Client: The target is an AMP-binding enzyme C-terminal domain-containing protein from Bacteria; the sequence may be one domain of it. The binder is a nanobody. Both are numbered straight along the chain.

Target: MQLQVVEHQEPEISRTRDYLQTIHGVLNADVWTSGDKILARVEVNDWSILSDTDLRMACKKKLGAKLTPSLIMIERIIGERQRSAA

Starting binder: EVQLQESGGGLVQAGGSLRLSCAASGSTLSNKIVGWYRQAPGKQREVVAVISSRGNTGYVDSVKGRFTISRDNAKNTVYLQMNSLKPEDTAVYYCNVEHPRRGISGEWGKGTLVTVSS

Folding the sequences together gives this model.
Amino acid sequence: MQLQVVEHQEPEISRTRDYLQTIHGVLNADVWTSGDKILARVEVNDWSILSDTDLRMACKKKLGAKLTPSLIMIERIIGERQRSAA
Amino acid sequence: EVQLQESGGGLVQAGGSLRLSCAASGSTLSNKIVGWYRQAPGKQREVVAVISSRGNTGYVDSVKGRFTISRDNAKNTVYLQMNSLKPEDTAVYYCNVEHPRRGISGEWGKGTLVTVSS
Repeated sequence: MQLQVVEHQEPEISRTRDYLQTIHGVLNADVWTSGDKILARVEVNDWSILSDTDLRMACKKKLGAKLTPSLIMIERIIGERQRSAA
Repeated sequence: EVQLQESGGGLVQAGGSLRLSCAASGSTLSNKIVGWYRQAPGKQREVVAVISSRGNTGYVDSVKGRFTISRDNAKNTVYLQMNSLKPEDTAVYYCNVEHPRRGISGEWGKGTLVTVSS
């Protein structure tokens, strides 16, 4: 039977997860390695205009290129909203 | 255990388009994150695009605006539409399943070769 390789979250990328979760509008972040690259999934409030580019630039400034995800999937979490525009 | 088959590669001139398919058997893709990867000769395999179970997508900068990942759960298939192809896109393309916190969970397939001529 083929042995399944289990990749462990390295302590360095936990800094990326923790930092992403400090950003205003971010509700949750999952960060993992895929080969030698970092990927992320970030849940944001539906009012947030954060893009993957915004988040990656913030990571690069705070943590450097090595700890910056190569791409980020952004999921906007939709809560109950009243129609409010006038 | 999901088994994945890549197809749709070929020879195309720069500026052209191809659509790659990643068909699954043995398990459904509908609740999985699926990624497309590529490996050019002498280079490491790199992620190109990913799609979540809910259809949210992510792309590396080098392909944004040119490549589109999509899924058709009824066909248990994920696609990569590649437009405005460049010689730098020449590579063997692979798909695989991502698991947040555990990484890539399957074995790599043979892939499908994309050659972009100048």

How does this design sit?

Consultant: Mostly against the target's strands. At the centre, binder I33 (CDR1) rests on target M73, V50 (CDR2) on L71 and M73, and framework V47 on L39 and L71. In CDR3, E98 hydrogen-bonds to W32 and S34, while P100 lies against W32. Charges work around this core: binder R54 pairs with target E75, D61 with target R56, and K64 with target D52. Every structure and every effect on binding here is a model's in silico estimate, not a measurement.

Client: The first trial joins two edits, N56->S in CDR2 and E98->I in CDR3. N56 packs against target E75, and E98 makes those hydrogen bonds to W32 and S34. Is the N56->S, E98->I variant predicted to bind the target more strongly?

Consultant: No, it appears to bind more weakly, so the start stays the running best. S56 keeps E75 and adds a hydrogen bond to it, as does S52. I98 still packs on W32 but has no polar group to replace the lost hydrogen bonds, which probably matters, though the edits came together.

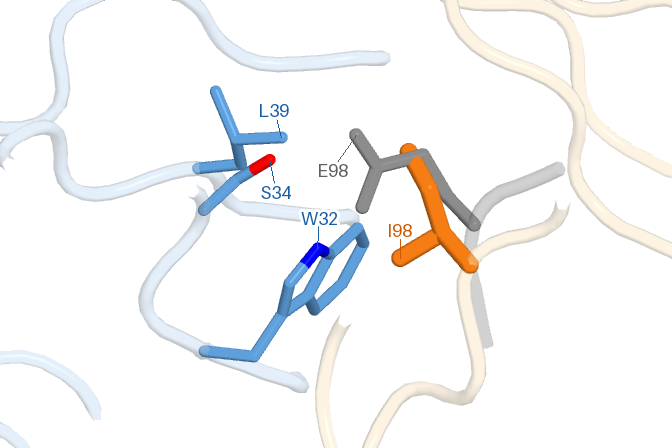
Close-up of E98->I near target residues W32, S34 and L39, with the old side chain gray, the new one orange and the target's residues blue. Here and below, any dashes link polar atoms that lie close in one sampled model; the discussion ignores those that don't recur across predictions.

Client: Next, I33->V in CDR1 with G58->S in CDR2. I33 packs on target M73, and G58 only grazes L71, I72 and M73. For binding to the target, is this variant an upgrade or a downgrade?

Consultant: A downgrade, by prediction; the start remains the running best. The model doesn't settle on a reliable placement, so there are no new contacts to interpret. Valine is smaller than isoleucine and may fill the space over M73 less well, but that is a guess, and G58->S could share the blame.

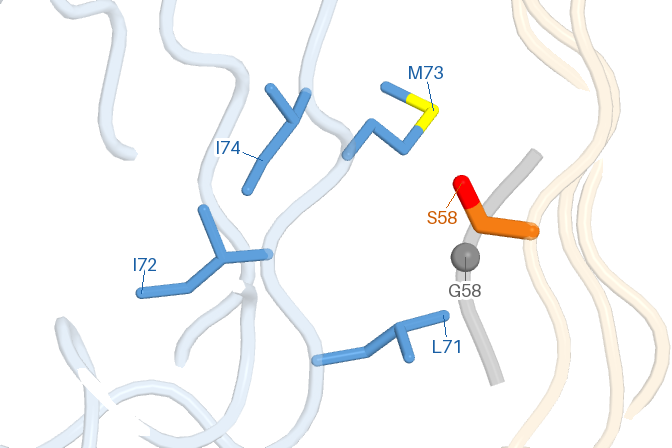
Close-up of G58->S near target residues L71, I72, M73 and I74.

Client: The next trial puts two aromatics into CDR3: E98->F and P100->F. E98 hydrogen-bonds to target W32 and S34, and P100 packs on W32. Is the pair likely to hurt the interaction with the target?

Consultant: Yes, it likely hurts it, and by a large margin. The running best is unchanged. Again the modelled placement is too uncertain to read contacts from. Phenylalanine cannot replace E98's side-chain hydrogen bonds, which may contribute, but the two edits can't be separated.

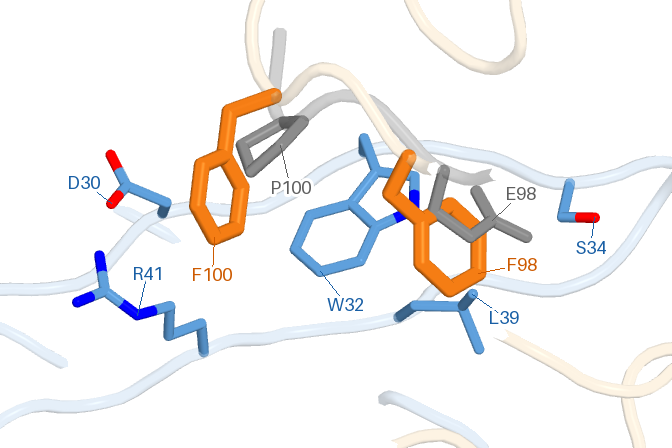
Close-up of P100->F and E98->F near target residues D30, W32, S34, L39 and R41.

Client: Now a single edit in CDR2, V50->L. V50 packs on target L71 and M73. What does the model predict for complex formation?

Consultant: Complex formation is predicted to be favoured, and this variant becomes the running best. L50 keeps L71 and M73 and reaches L39 as well, while neighbouring S52 now packs on M73. The likely reason is size: leucine is larger than valine and covers more of this greasy patch.

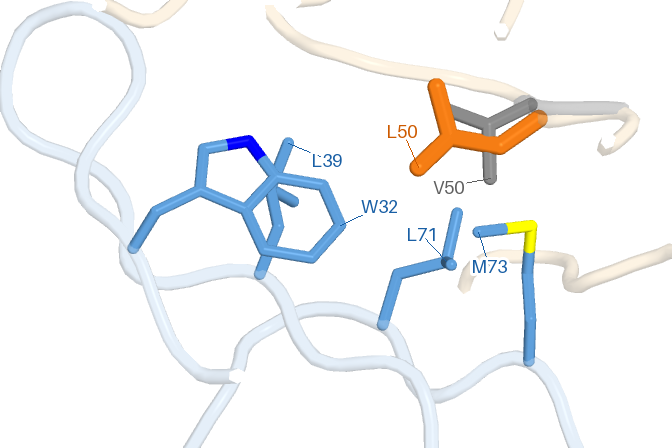
Close-up of V50->L near target residues W32, L39, L71 and M73.

Client: The same position again, from the new running best: L50->N. L50 touches L39, L71 and M73. What is the expected binding outcome?

Consultant: Probably much diminished binding, so L50 stays in the running best. N50 still touches L71 and M73 but loses L39. Elsewhere, I33 loses W32, and E98 loses its hydrogen bonds to W32 and S34. A polar amide probably suits this oily surface poorly.

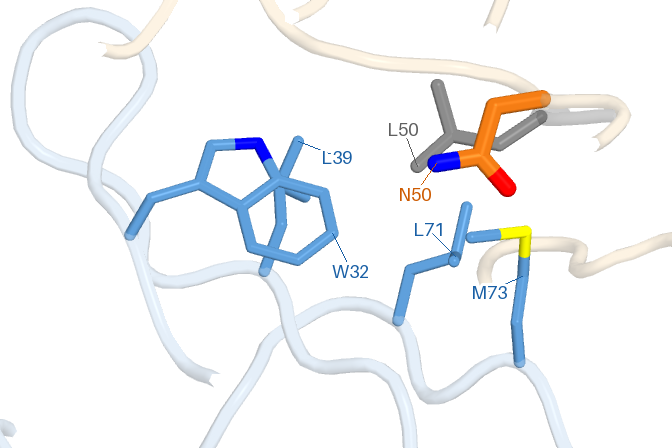
Close-up of L50->N near target residues W32, L39, L71 and M73.

Client: Then Y59->F, at the edge of CDR2. Y59 has only slight contact with target D52 and L71. Is the variant going to bind the target worse?

Consultant: No, about equally, according to the model; the running best is kept as it is. F59 grazes S70 and L71 instead. The edit removes only a hydroxyl, which seems to do little work here.

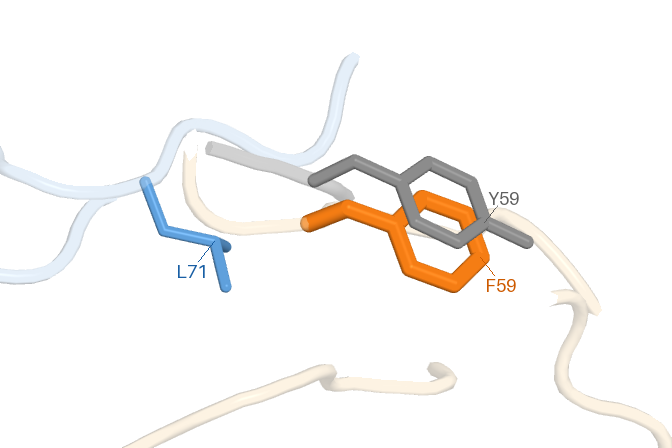
Close-up of Y59->F near target residue L71.

Client: Two leucines next: I33->L in CDR1 and I51->L in CDR2. I33 packs on target W32 and M73, and I51 just brushes M73. Is this variant predicted to bind more strongly?

Consultant: No, it appears to bind more weakly, and the running best holds. Both new leucines keep the old contacts, but L50 loses its hold on L39. Changing the shape of these side chains may shift their neighbour, though the trial can't say which edit does it.

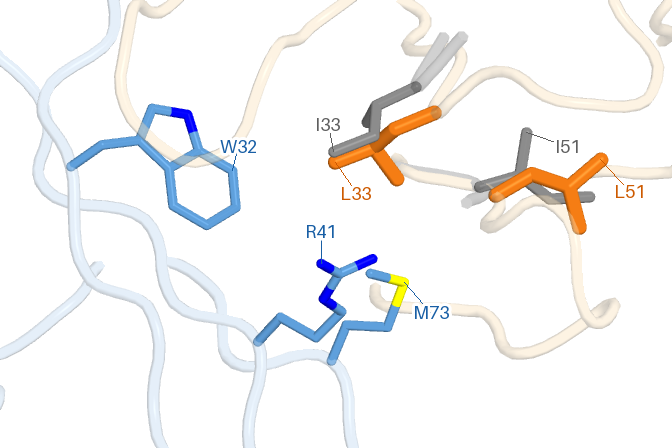
Close-up of I33->L and I51->L near target residues W32, R41 and M73.

Client: Now N56->R in CDR2. N56 packs on target I74 and E75, and E75 is acidic. An upgrade or a downgrade?

Consultant: A downgrade, and a large one in the model's view, so N56 stays in the running best. R56 lies against E75 but forms no salt bridge with it. S52 and Y37 gain hydrogen bonds, to E75 and S34, and L50 gains W32. Against that, L50 loses M73, I33 loses W32 and E98 loses S34. The long side chain probably disturbs the packing around it, and binder R54 already serves E75.

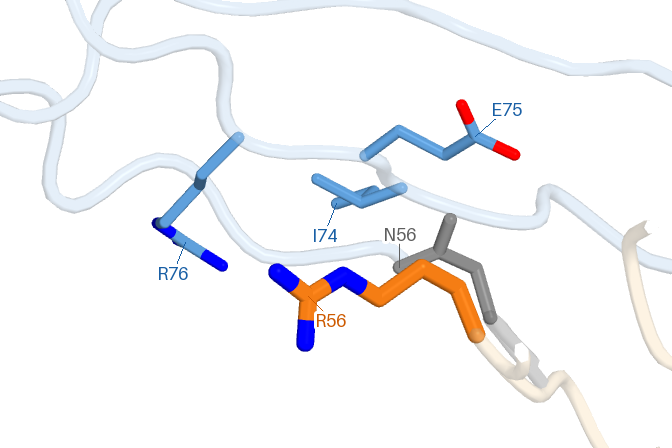
Close-up of N56->R near target residues I74, E75 and R76.

Client: In CDR3, I104->F. I104 lies at the margin, close to target S34. Is the edit likely to hurt the interaction?

Consultant: Yes, it likely hurts it, and the running best stands. The contacts don't show why: F104 lies near T33 and S34, Y37 gains a hydrogen bond to S34, and E98 now packs on W32. A bulky aromatic may simply fit badly there.

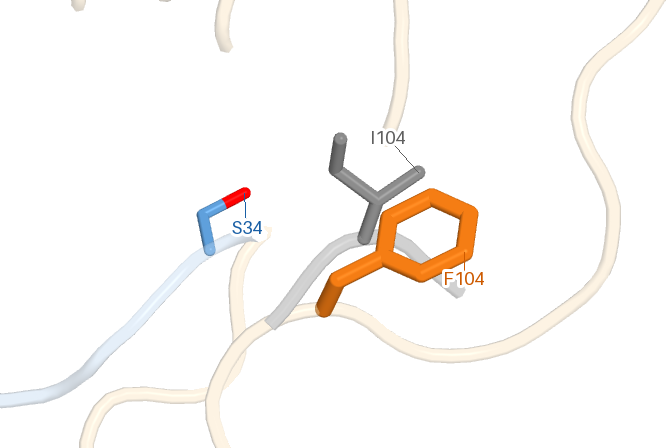
Close-up of I104->F near target residue S34.

Client: The next trial pairs I33->M with I104->T. I33 packs on target W32 and M73; I104 barely meets S34. What is the predicted effect on complex formation?

Consultant: Complex formation is predicted to be favoured, and both edits enter the running best. M33 keeps W32 and M73 and adds R41. N56 gains M73 and E98 gains packing on W32, though L50 gives up L39. T104 stays marginal. Methionine's long, flexible side chain may explain the wider reach, but I104->T could also contribute.

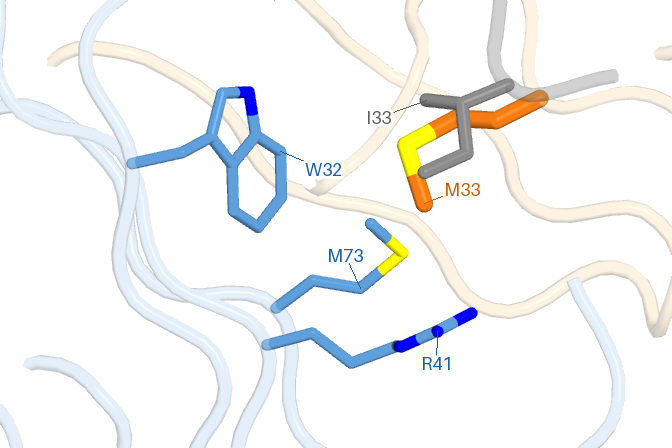
Close-up of I33->M near target residues W32, R41 and M73.

Client: Y59->F returns on this new background, where Y59 grazes target S70 and L71. What is the expected outcome?

Consultant: Probably unchanged binding, so Y59 stays in the running best. F59 brushes D52 and L71, and P100 picks up packing on R41. Once more, the hydroxyl looks dispensable.

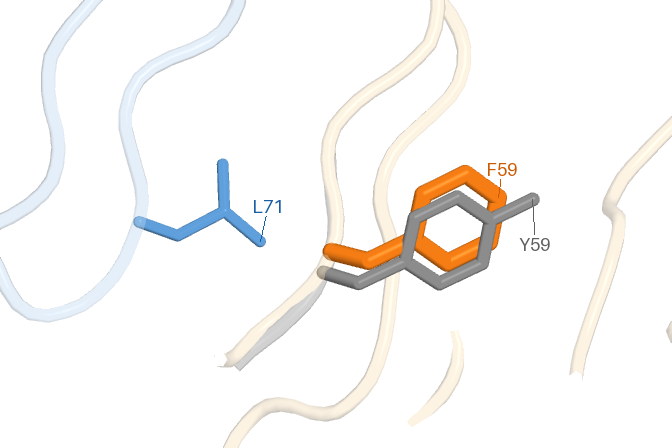
Close-up of Y59->F near target residue L71, on the background carrying M33 and T104.

Client: E98->I also returns, this time with R102->P. E98 hydrogen-bonds to target W32 and S34 and packs on W32 and L39; R102 has no steady contact. Is this variant going to bind worse?

Consultant: Yes, worse, by prediction, and the running best is unchanged. I98 keeps only W32, and P102 touches nothing steadily. S52 gains a hydrogen bond to E75, but L50 and N56 both lose M73. Losing the polar contacts at 98 is a plausible cause, as in the first trial, but R102->P can't be cleared.

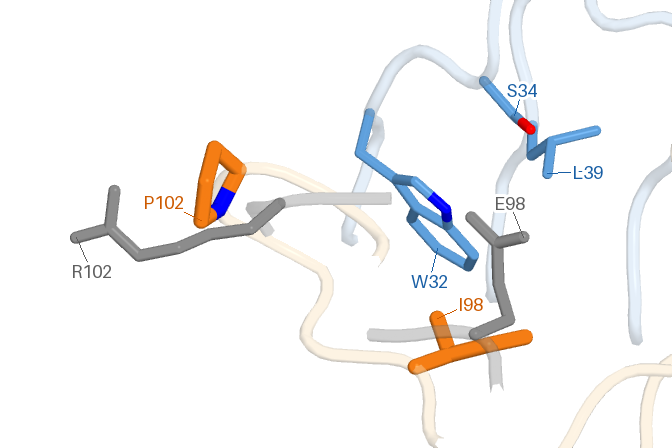
Close-up of E98->I and R102->P near target residues W32, S34 and L39.

Client: Now L29->I in CDR1 with Y59->F. L29 has no steady contact with the target, and Y59 grazes S70 and L71. Is the pair predicted to bind more strongly?

Consultant: No, it appears comparable, and the running best stays. I29 makes no steady contact either, and F59 still brushes L71. Two similar greasy side chains away from the main contacts would be expected to change little.

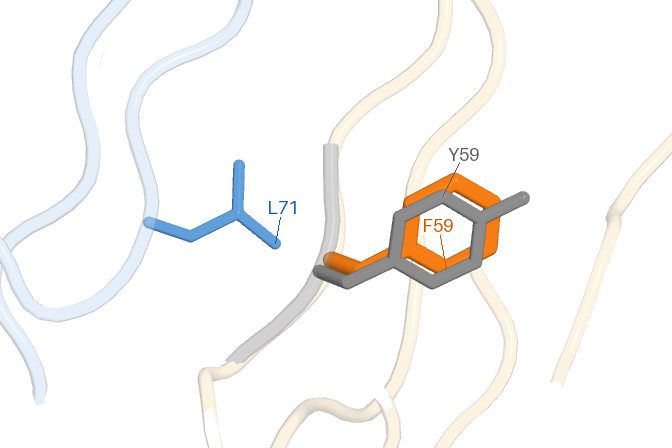
Close-up of Y59->F near target residue L71, in the variant that also carries L29->I.

Client: Next, N56->S in CDR2 with H99->Y in CDR3. N56 packs on target M73 and E75; H99 sits lightly by W32. An upgrade or a downgrade?

Consultant: An upgrade, the model predicts, and both edits join the running best. S56 keeps E75 but drops M73, and Y99 still only skims W32. Y37 now packs on and hydrogen-bonds to S34, and V47 gains L71, while E98 loses S34. The smaller serine may let the surface settle closer, but the gain can't be assigned to either edit.

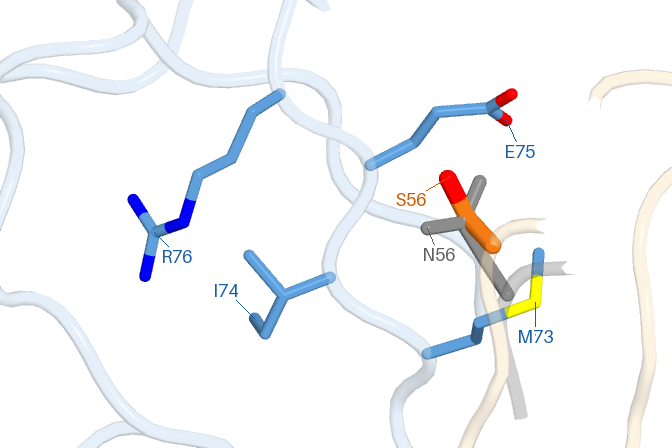
Close-up of N56->S near target residues M73, I74, E75 and R76.

Client: Then G103->A with T104->P, side by side in CDR3. G103 hydrogen-bonds through its backbone to target T33, and T104 sits near W32 and T33. Is the pair likely to hurt the interaction?

Consultant: Yes, it likely hurts it badly, so G103 and T104 remain in the running best. Neither new residue has a steady contact. E98 regains S34, but Y37 loses it, and Q44 loses its hydrogen bond to D36. Proline stiffens the chain and lacks a backbone N-H, which may upset the backbone pairing with T33, though G103->A changes at the same time.

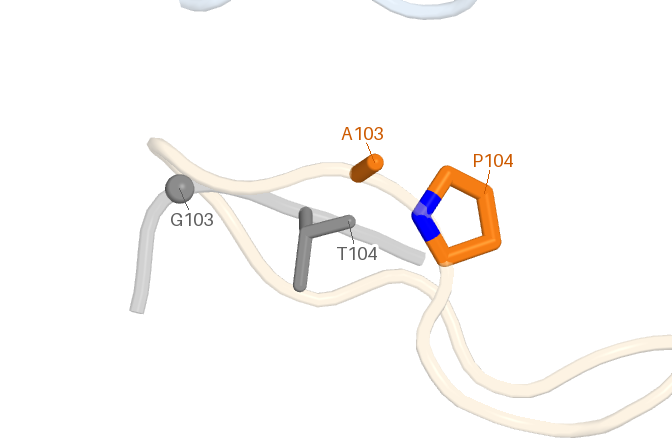
Close-up of G103->A and T104->P, with the old binder laid onto the new pose and no target residue close enough to be drawn.

Client: And Y59->D with E98->D? Y59 brushes target D52 and L71, and E98 hydrogen-bonds to and packs on W32. What is predicted for complex formation?

Consultant: Complex formation is predicted to be strongly disfavoured, and the running best stays. D98 keeps both contacts with W32. D59, however, puts a negative charge near target D52, also negative, and that repulsion is the likelier problem. Y37 loses S34 and Q44 loses D36. E98->D may still add to the harm.

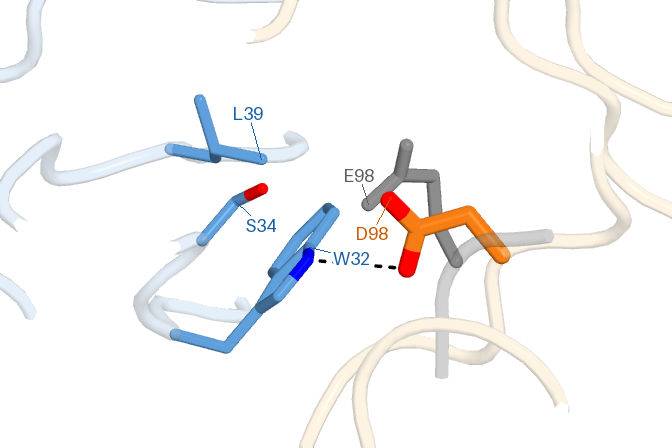
Close-up of E98->D near target residues W32, S34 and L39.

Client: So which design comes out best overall?

Consultant: The one carrying I33->M, V50->L, N56->S, H99->Y and I104->T, predicted to bind far better than the start.

Best design: EVQLQESGGGLVQAGGSLRLSCAASGSTLSNKMVGWYRQAPGKQREVVALISSRGSTGYVDSVKGRFTISRDNAKNTVYLQMNSLKPEDTAVYYCNVEYPRRGTSGEWGKGTLVTVSS

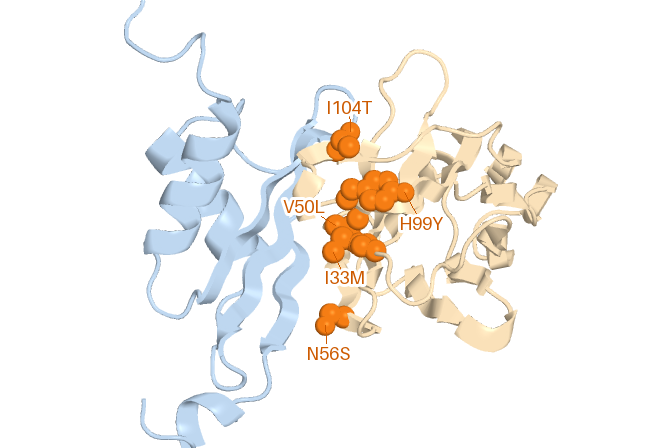
The whole final complex, with the target pale blue, the binder pale orange and the side chains that differ from the start shown as orange spheres.

Client: What does this target want from a binder?

Consultant: The predictions favor a greasy centre with polar contacts around it. Position 50 needs a large aliphatic side chain over L71 and M73: leucine beats valine, and asparagine fails. Position 33 seems to favor methionine, against W32, R41 and M73, though each trial there included a second edit.

At 98, keep glutamate beside W32. Every replacement does worse, always in company. At 56, a small polar residue near E75 looks suitable and arginine does not; serine's own effect is unresolved, since it falls in one pairing and rises in another. Leave E75 to R54.

Position 59 tolerates tyrosine or phenylalanine, but avoid adding a negative charge near D52. Keep the backbone contact between G103 and T33, and avoid phenylalanine at 104. Threonine is acceptable there, while proline is a risk not tested alone.